Scientist: The target is the regulatory chain of aspartate carbamoyltransferase from a Xanthomonadales bacterium. Where does the starting 68-residue minibinder sit on it?

Target sequence: MSQKYMKVERIEHGTVIDHILPSMAFDVLRVLGLSRDKTMSILVNSHSKKGGRKDILKFEGVELSAEEANLVALVSPKATINIIVGGKVVKKFNAEAPPVVRGILTCSNPNCISNQDEPITTEFRLGKDESHRYVCTYCERDIVDLAKRVSA

Starting binder: MKKKKSKLQILMTVKNGKIKVKVSDDDKKLSKELSDYDYKDRLIKMVKLGLKILGFDPDGDFTLIKYD

Predicted structure:
């Protein structure tokens, strides 16, 4: 039984990202480039109805694009994206981890050919195992600390 | 208590370039956990990381507000 809920304000226009994997909210903020100039609420380690924990982001004035939702899925697969207009959810979908990611991640292997001075477009493929790890197609290593590797 | 884990909830609210941080523990053991297991230090580290990502000064003045 919950002892007490933190009160989270409703938003009239913007995005709510629900069911973020616990502890991943700040990584989601990083991949989305969200900062102090936005009105937002970040709820860390909230209850889920199914038992267990989740993180939640709410931010005003921005309707998350499909491309931005793909960035969320890199960090937190199966997060739920809710677009709010007029205080109502007008669109709801799950973030889906893309099978291939090009040009938005830097390889974490400093010896990778993609980390040379040449303008090489990076490419990462979602691994075949259940871990949902991305693998660099040049050096075949798993990317480490993925959210930190998103190119500015 | 053998299954006592990170029950701390953190709510960060950003509005007009200002931030408010609230902390709650749904087991009502927040004060003891902050004392006994250095949870306060872990909490402060997590909050400072969030501040830095959002573009706030992690060593600036902010007030940690407890929900008890």
């Amino acid at each position: 039984m919950s002892q007490k809920y933190m009160k989270v304000e409703r938003i009239e226009h913007g995005t709510v990202i629900d069911h973020i994997l616990p502890s991943m909210a700040f990584d989601v903020l990083r991949v989305l480039g969200l900062s102090r100039d936005k009105t937002m609420s970040i709820l860390v380690n909230s209850h889920s109805k199914k038992g267990g924990r989740k993180d939640i982001l709410k931010f005003e004035g921005v309707e998350l694009s499909a491309e931005e939702a793909n960035l969320v899925a890199l960090v937190s697969p199966k997060a739920t994206i809710n677009i709010i207009v007029g205080g109502k959810v007008v669109k709801k979908f799950n973030a889906e981890a893309p099978p291939v990611v090009r040009g938005i991640l830097t390889c974490s292997n400093p010896n990778c050919i993609s980390n040379q001075d040449e303008p090489i477009t990076t490419e990462f493929r979602l691994g075949k195992d259940e871990s949902h790890r991305y693998v660099c197609t040049y050096c075949e290593r798993d990317i480490v600390d993925l959210a930190k590797r998103v190119s500015a | 208590m053998k299954k006592k884990k990170s029950k701390l909830q953190i709510l960060m609210t950003v509005k007009n370039g200002k931030i408010k941080v609230k902390v709650s523990d749904d087991d009502k053991k927040l004060s003891k956990e902050l004392s006994d297991y250095d949870y306060k230090d872990r909490l402060i580290k997590m909050v400072k990381l969030g501040l830095k990502i959002l573009g706030f000064d992690p060593d600036g003045d902010f007030t940690l507000i407890k929900y008890d």

Colleague: Its first strand pairs with a target strand through backbone hydrogen bonds to M40, I42 and V44. Its second helix and the following loop cover target F26, L29, R30 and R36, while its sheet meets target M6. All the structures and changes in binding here come from computation, with nothing measured.

Scientist: What happens in the first trial, K28I+F56L?

Colleague: It ranks lower. Binder loop position 28 has no stable target contact either way. L56 still lies against target R36, but binder V14 and G17 lose their contacts with that arginine, and binder L54 leaves target S35. The aromatic ring may support this corner better, though neither mutation is tested alone. The starting design remains the template.

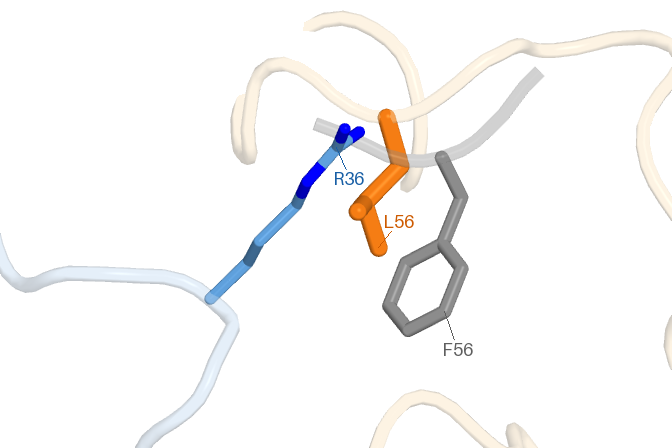
F56L beside target R36, with the old side chain gray, the new one orange and target residues blue. Each close-up shows one of several predicted models, with close polar atoms joined by dashes; only those that persist from model to model count as bonds in the text.

Scientist: And T13I+L49K?

Colleague: That pair is computed to be favorable. Position 13, in the binder's first strand, only grazes target M40 and S41 before and after. In the second helix, L49 merely brushes target R30, whereas K49 rests against target F26, plausibly using its long hydrocarbon stem. Binder Y67 gains a hydrogen bond to the backbone of target K7, while binder I10 loses its packing against target V44. Both mutations enter the template.

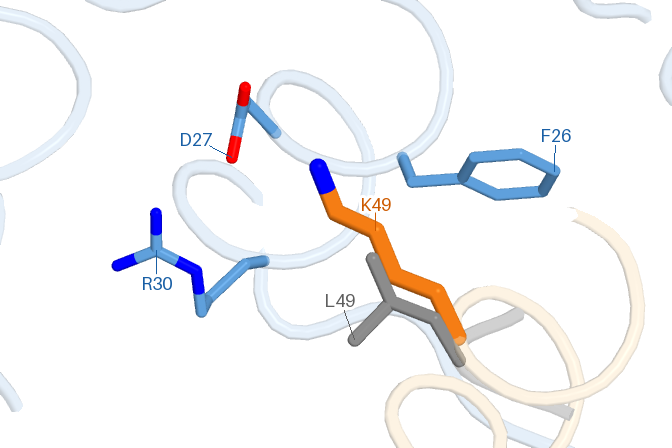
L49K with target F26, D27 and R30.

Scientist: How does M12Q+I13L+Y67A fare?

Colleague: It ranks far lower, and the binder can no longer be placed reliably. In the template, binder M12 pairs with the backbone of target I42 and nestles against F26 and I42, while binder Y67 contacts target M6 and K7. A polar glutamine in that hydrophobic patch, or the missing tyrosine ring, could be responsible, and I13L cannot be excluded.

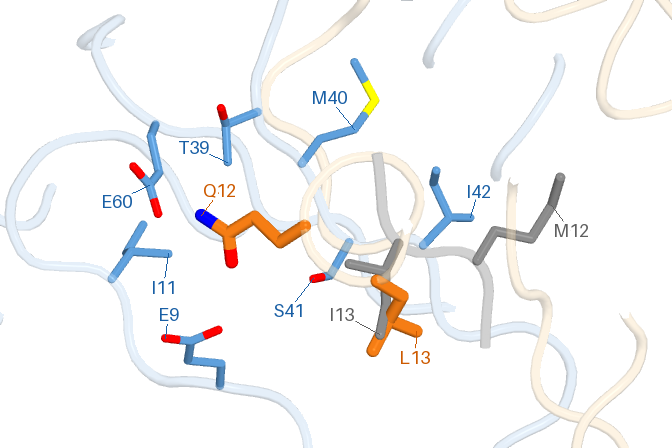
M12Q+I13L laid onto the template's pose, with target E9, I11, T39, M40, S41, I42 and E60.

Scientist: What about L8M+K22E+Y39L?

Colleague: This is expected to enhance affinity. Binder M8 keeps the backbone hydrogen bond to target N45. On the second strand, E22 settles against target M6, which K22 only skims. Helix position 39 has no lasting target contact either way. Elsewhere, binder I10, M46 and Y67 gain packing against target V44, S23 and Q3, respectively, although hydrogen bonds to the target backbone at K4 and K7 disappear. Broader packing may explain the gain, but no single mutation can be credited. All three join the template.

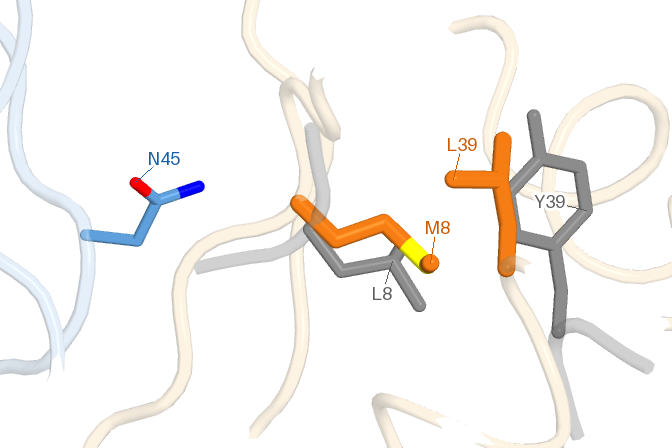
L8M+Y39L with target N45.

Scientist: What does Q9S+K48E do?

Colleague: It is predicted to be harmful. Q9, in the binder's first strand, lies against target M6 and S46 and hydrogen-bonds to S46. Serine instead bonds to target R53 and the N45 backbone, and may be too short to supply the packing. Helix position 48 has no steady partner. Binder M46 also leaves target S23 and F26, and new polar contacts with target H47 and R36 apparently fail to compensate.

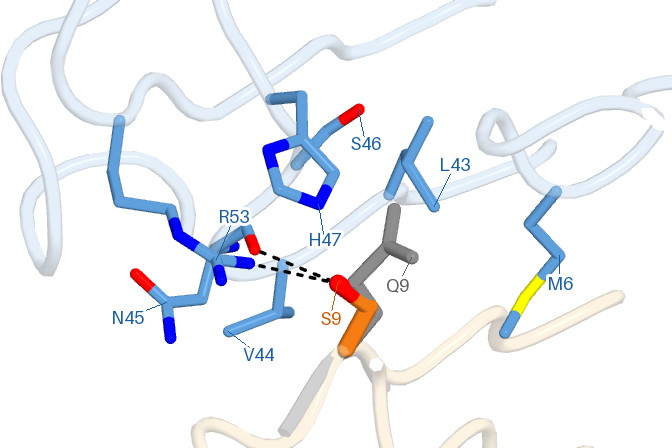
Q9S among target M6, L43, V44, N45, S46, H47 and R53.

Scientist: And I44M+K66R+D68N?

Colleague: That ranks lower. None of these binder positions steadily touches the target, before or after, so any effect is probably indirect. Binder D26 gains a hydrogen bond to target H47, but binder M46 loses target S23 and F26, and binder Y67 loses target Q3.

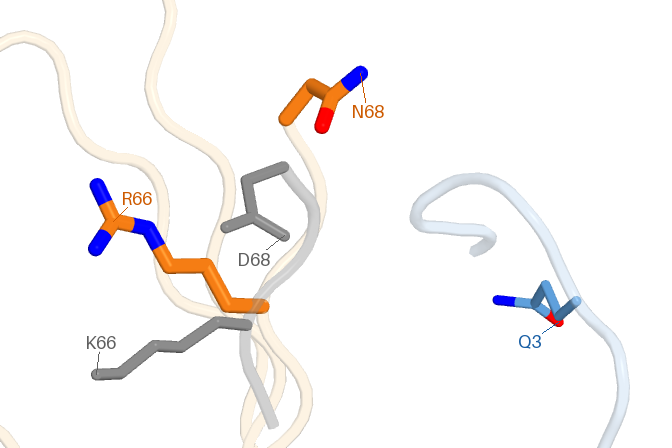
D68N+K66R with target Q3.

Scientist: How about L43F+D68N?

Colleague: It is computed to be unfavorable. Neither position engages the target. Binder K15 gains packing against target T39, while binder I10, E22 and M46 lose theirs against target V44, M6 and S23. A bulkier residue in the second helix might shift the fold, but the contacts don't establish that.

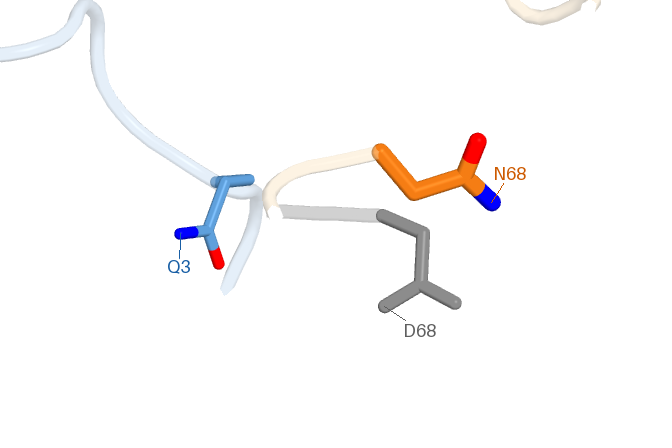
D68N with target Q3.

Scientist: What comes of M1L+K5E, in the binder's N-terminal tail?

Colleague: The pair is expected to reduce affinity. Position 1 has no stable partner, and E5 only brushes target N45. Binder D26 gains its bond to target H47, but binder E22 and M46 lose their packing. Why the tail would affect them is unclear.

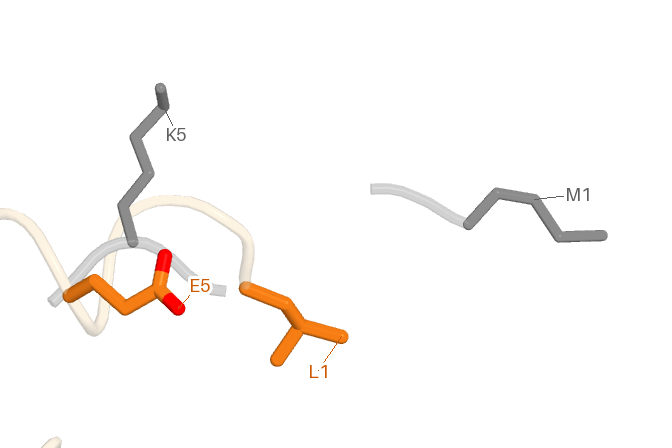
K5E+M1L, with the old binder laid onto the new pose and no target residue close enough to draw.

Scientist: And M8F+L54M+F56I?

Colleague: That is predicted to be very harmful. Binder F8 keeps the backbone bond to target N45. At the end of the second helix, L54 fits against target L29, S35 and M40 and bonds to the R36 backbone; M54 retains only L29. I56 still meets target R36, but binder V14 and G17 lose it, as they do in the trial containing F56L. This suggests that the pocket suits branched leucine with an aromatic neighbor.

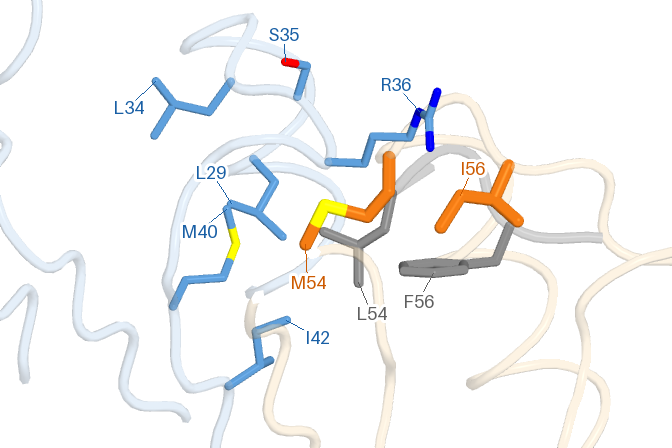
L54M+F56I with target L29, L34, S35, R36, M40 and I42.

Scientist: Where does Q9L+D68N rank?

Colleague: Far lower than the template. Binder L9 keeps the packing against target M6 and S46 and adds L43, but its side chain cannot hydrogen-bond to S46. Serine loses that bond too, so glutamine's combination of reach and polarity may matter. Position 68 still has no steady partner, while binder M46 loses its packing and Y67 leaves target Q3.

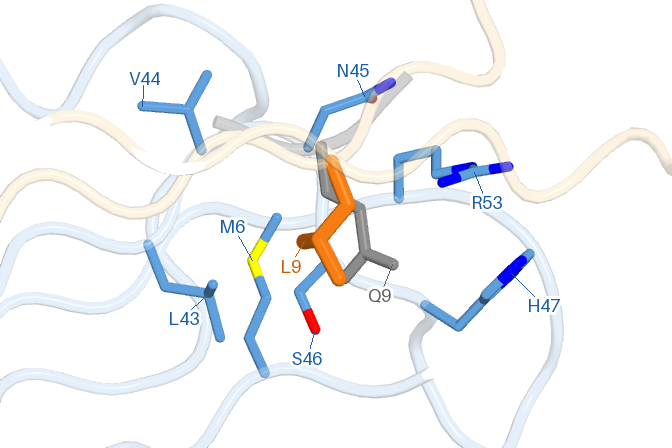
Q9L among target M6, L43, V44, N45, S46, H47 and R53.

Scientist: What about M1L+K4E+K66R?

Colleague: It is computed to be unfavorable. Neither the old nor the new residues hold a target contact, so there is no direct explanation. Binder D26 engages target H47, while binder E22 loses target M6 and binder M46 loses target S23.

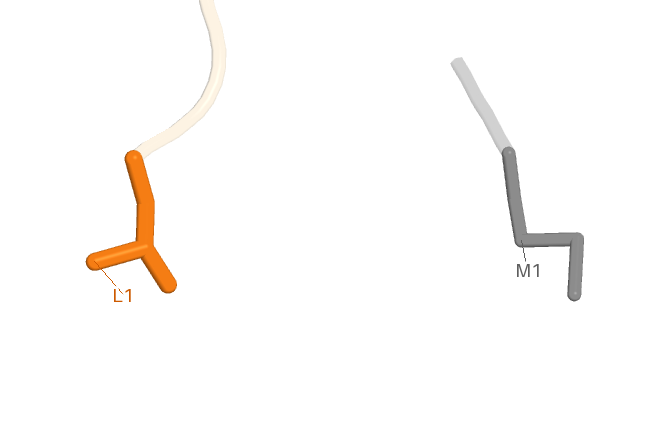
M1L, with the old binder laid onto the new pose and no target residue within drawing range.

Scientist: How does S6A+V23I+D59S do?

Colleague: It ranks lower. Binder A6 preserves the bond to target N45, which uses the binder's backbone. On the second strand, I23 loses valine's faint contact with target M6, and neighboring S24 stops packing there. Loop position 59 stays unengaged. Binder D61 gains a salt bridge to target R36, but binder M46 again loses its packing.

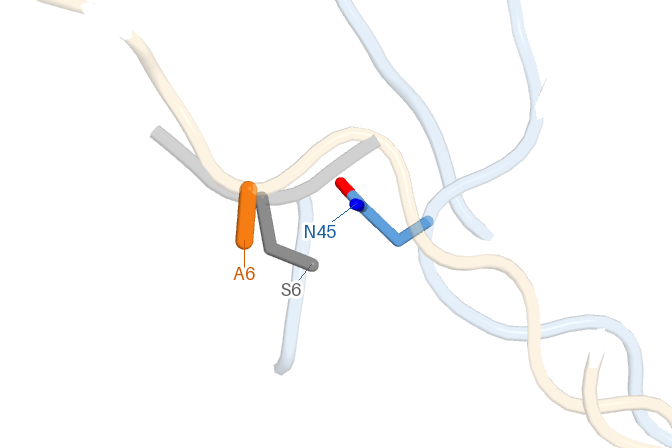
S6A beside target N45.

Scientist: And S6A+R42K+G60K?

Colleague: Those are expected to reduce affinity. This time binder A6 loses the bond to target N45. Positions 42 and 60 have no lasting contacts, yet binder K49 and Y67 stop packing against target F26 and M6. Replacing a flexible loop glycine could strain the fold, though that is conjecture.

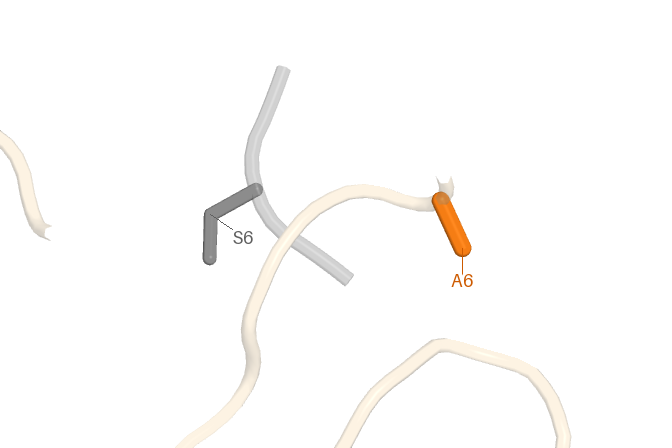
S6A, with the old binder laid onto the new pose and no target residue near enough to show.

Scientist: What does S31L+K66R give?

Colleague: A variant that ranks lower. These positions, in the binder's first helix and third strand, make no steady target contact in either form. Packing against target M6, S23 and Q3 is lost at binder E22, M46 and Y67, for no evident reason.

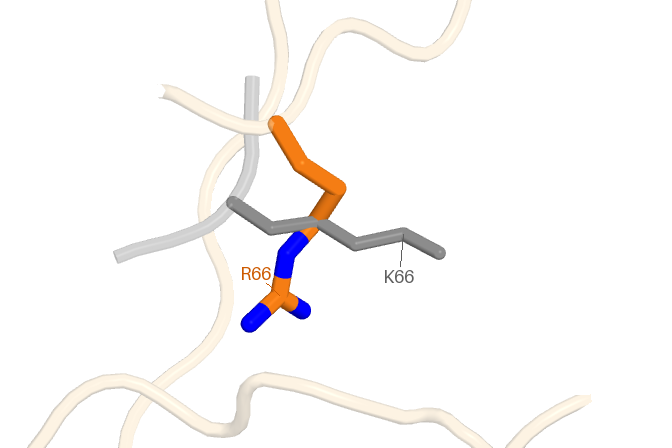
K66R, with the old binder laid onto the new pose and no target residue close enough to draw.

Scientist: And S6A+Q9S together?

Colleague: The combination is computed to be strongly unfavorable. Binder A6 keeps its backbone bond to target N45. S9 bonds to the N45 backbone but gives up glutamine's contacts with target M6 and S46, now without gaining R53. Binder E22 also leaves target M6, and binder M46 leaves target S23. This fits a preference for Q9, although it is never mutated alone.

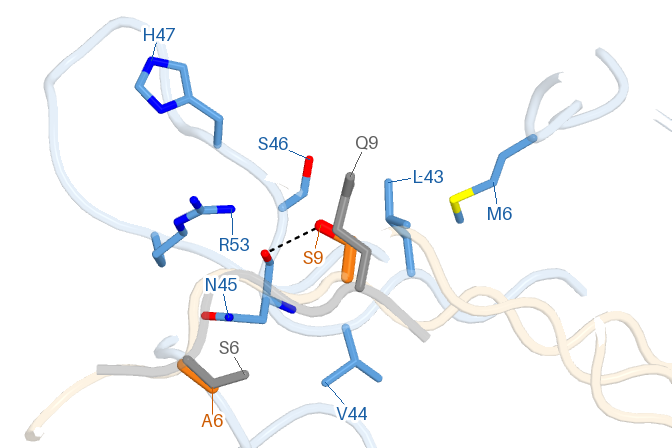
Q9S+S6A with target M6, L43, V44, N45, S46, H47 and R53.

Scientist: What happens with V14I+K15N+K49M?

Colleague: It is expected to reduce affinity greatly. In the binder's first strand, I14 holds target M40 but loses R36, while N15 gains packing and a hydrogen bond with target T39. Binder K49 in this template both lies against target F26 and forms a salt bridge with D27; neutral M49 does neither. Leucine lacks those contacts too, suggesting that the charge helps anchor lysine. Binder I10, G17 and E22 also lose contacts.

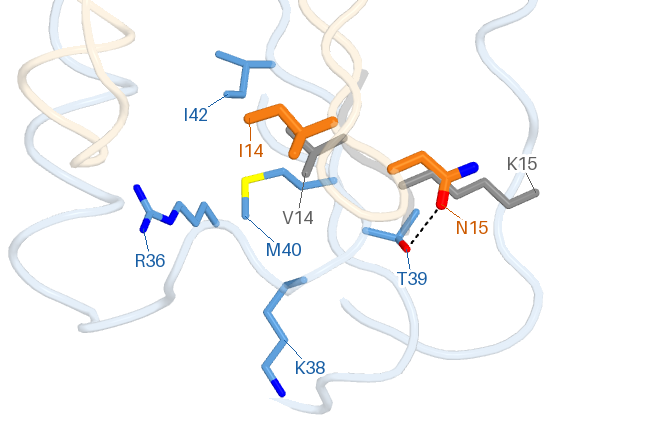
V14I+K15N with target R36, K38, T39, M40 and I42.

Scientist: Which design is best overall?

Colleague: The template carrying L8M+T13I+K22E+Y39L+L49K. It ranks far higher than the start, and its interface is predicted with confidence.

Final binder: MKKKKSKMQILMIVKNGKIKVEVSDDDKKLSKELSDYDLKDRLIKMVKKGLKILGFDPDGDFTLIKYD

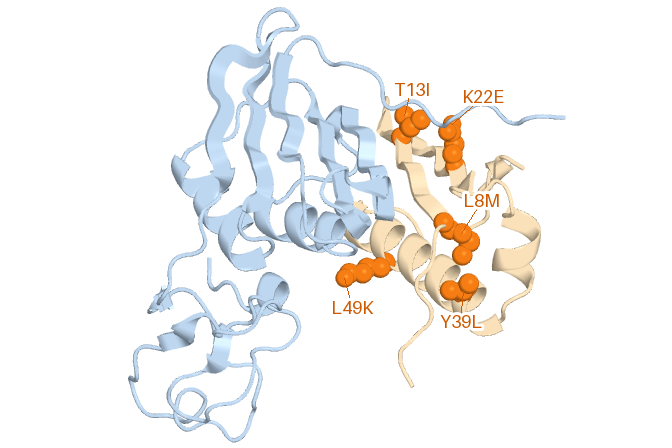
The whole final complex, with the target pale blue, the binder pale orange and side chains that differ from the start as orange spheres.

Scientist: So what does this target want from a binder?

Colleague: The predictions favor a strand that pairs through binder I10, M12 and V14, with hydrophobic L11 and M12 covering target L43, I42 and F26. Beside it, they favor a long polar Q9 reaching target S46, with binder E22, S24 and Y67 gathered around target M6. On the binder's helix, they favor nonpolar M46 and I53 against target F26, positive K49 near target D27, and branched L54 followed by aromatic F56 at the target's R36 loop.

Because the mutations come in groups, the cautions are inferences. The predictions argue against making binder position 12 polar, shortening Q9 or removing its amide, neutralizing K49, and reshaping the side chains around target R36. Even mutations away from the interface can come with lost packing.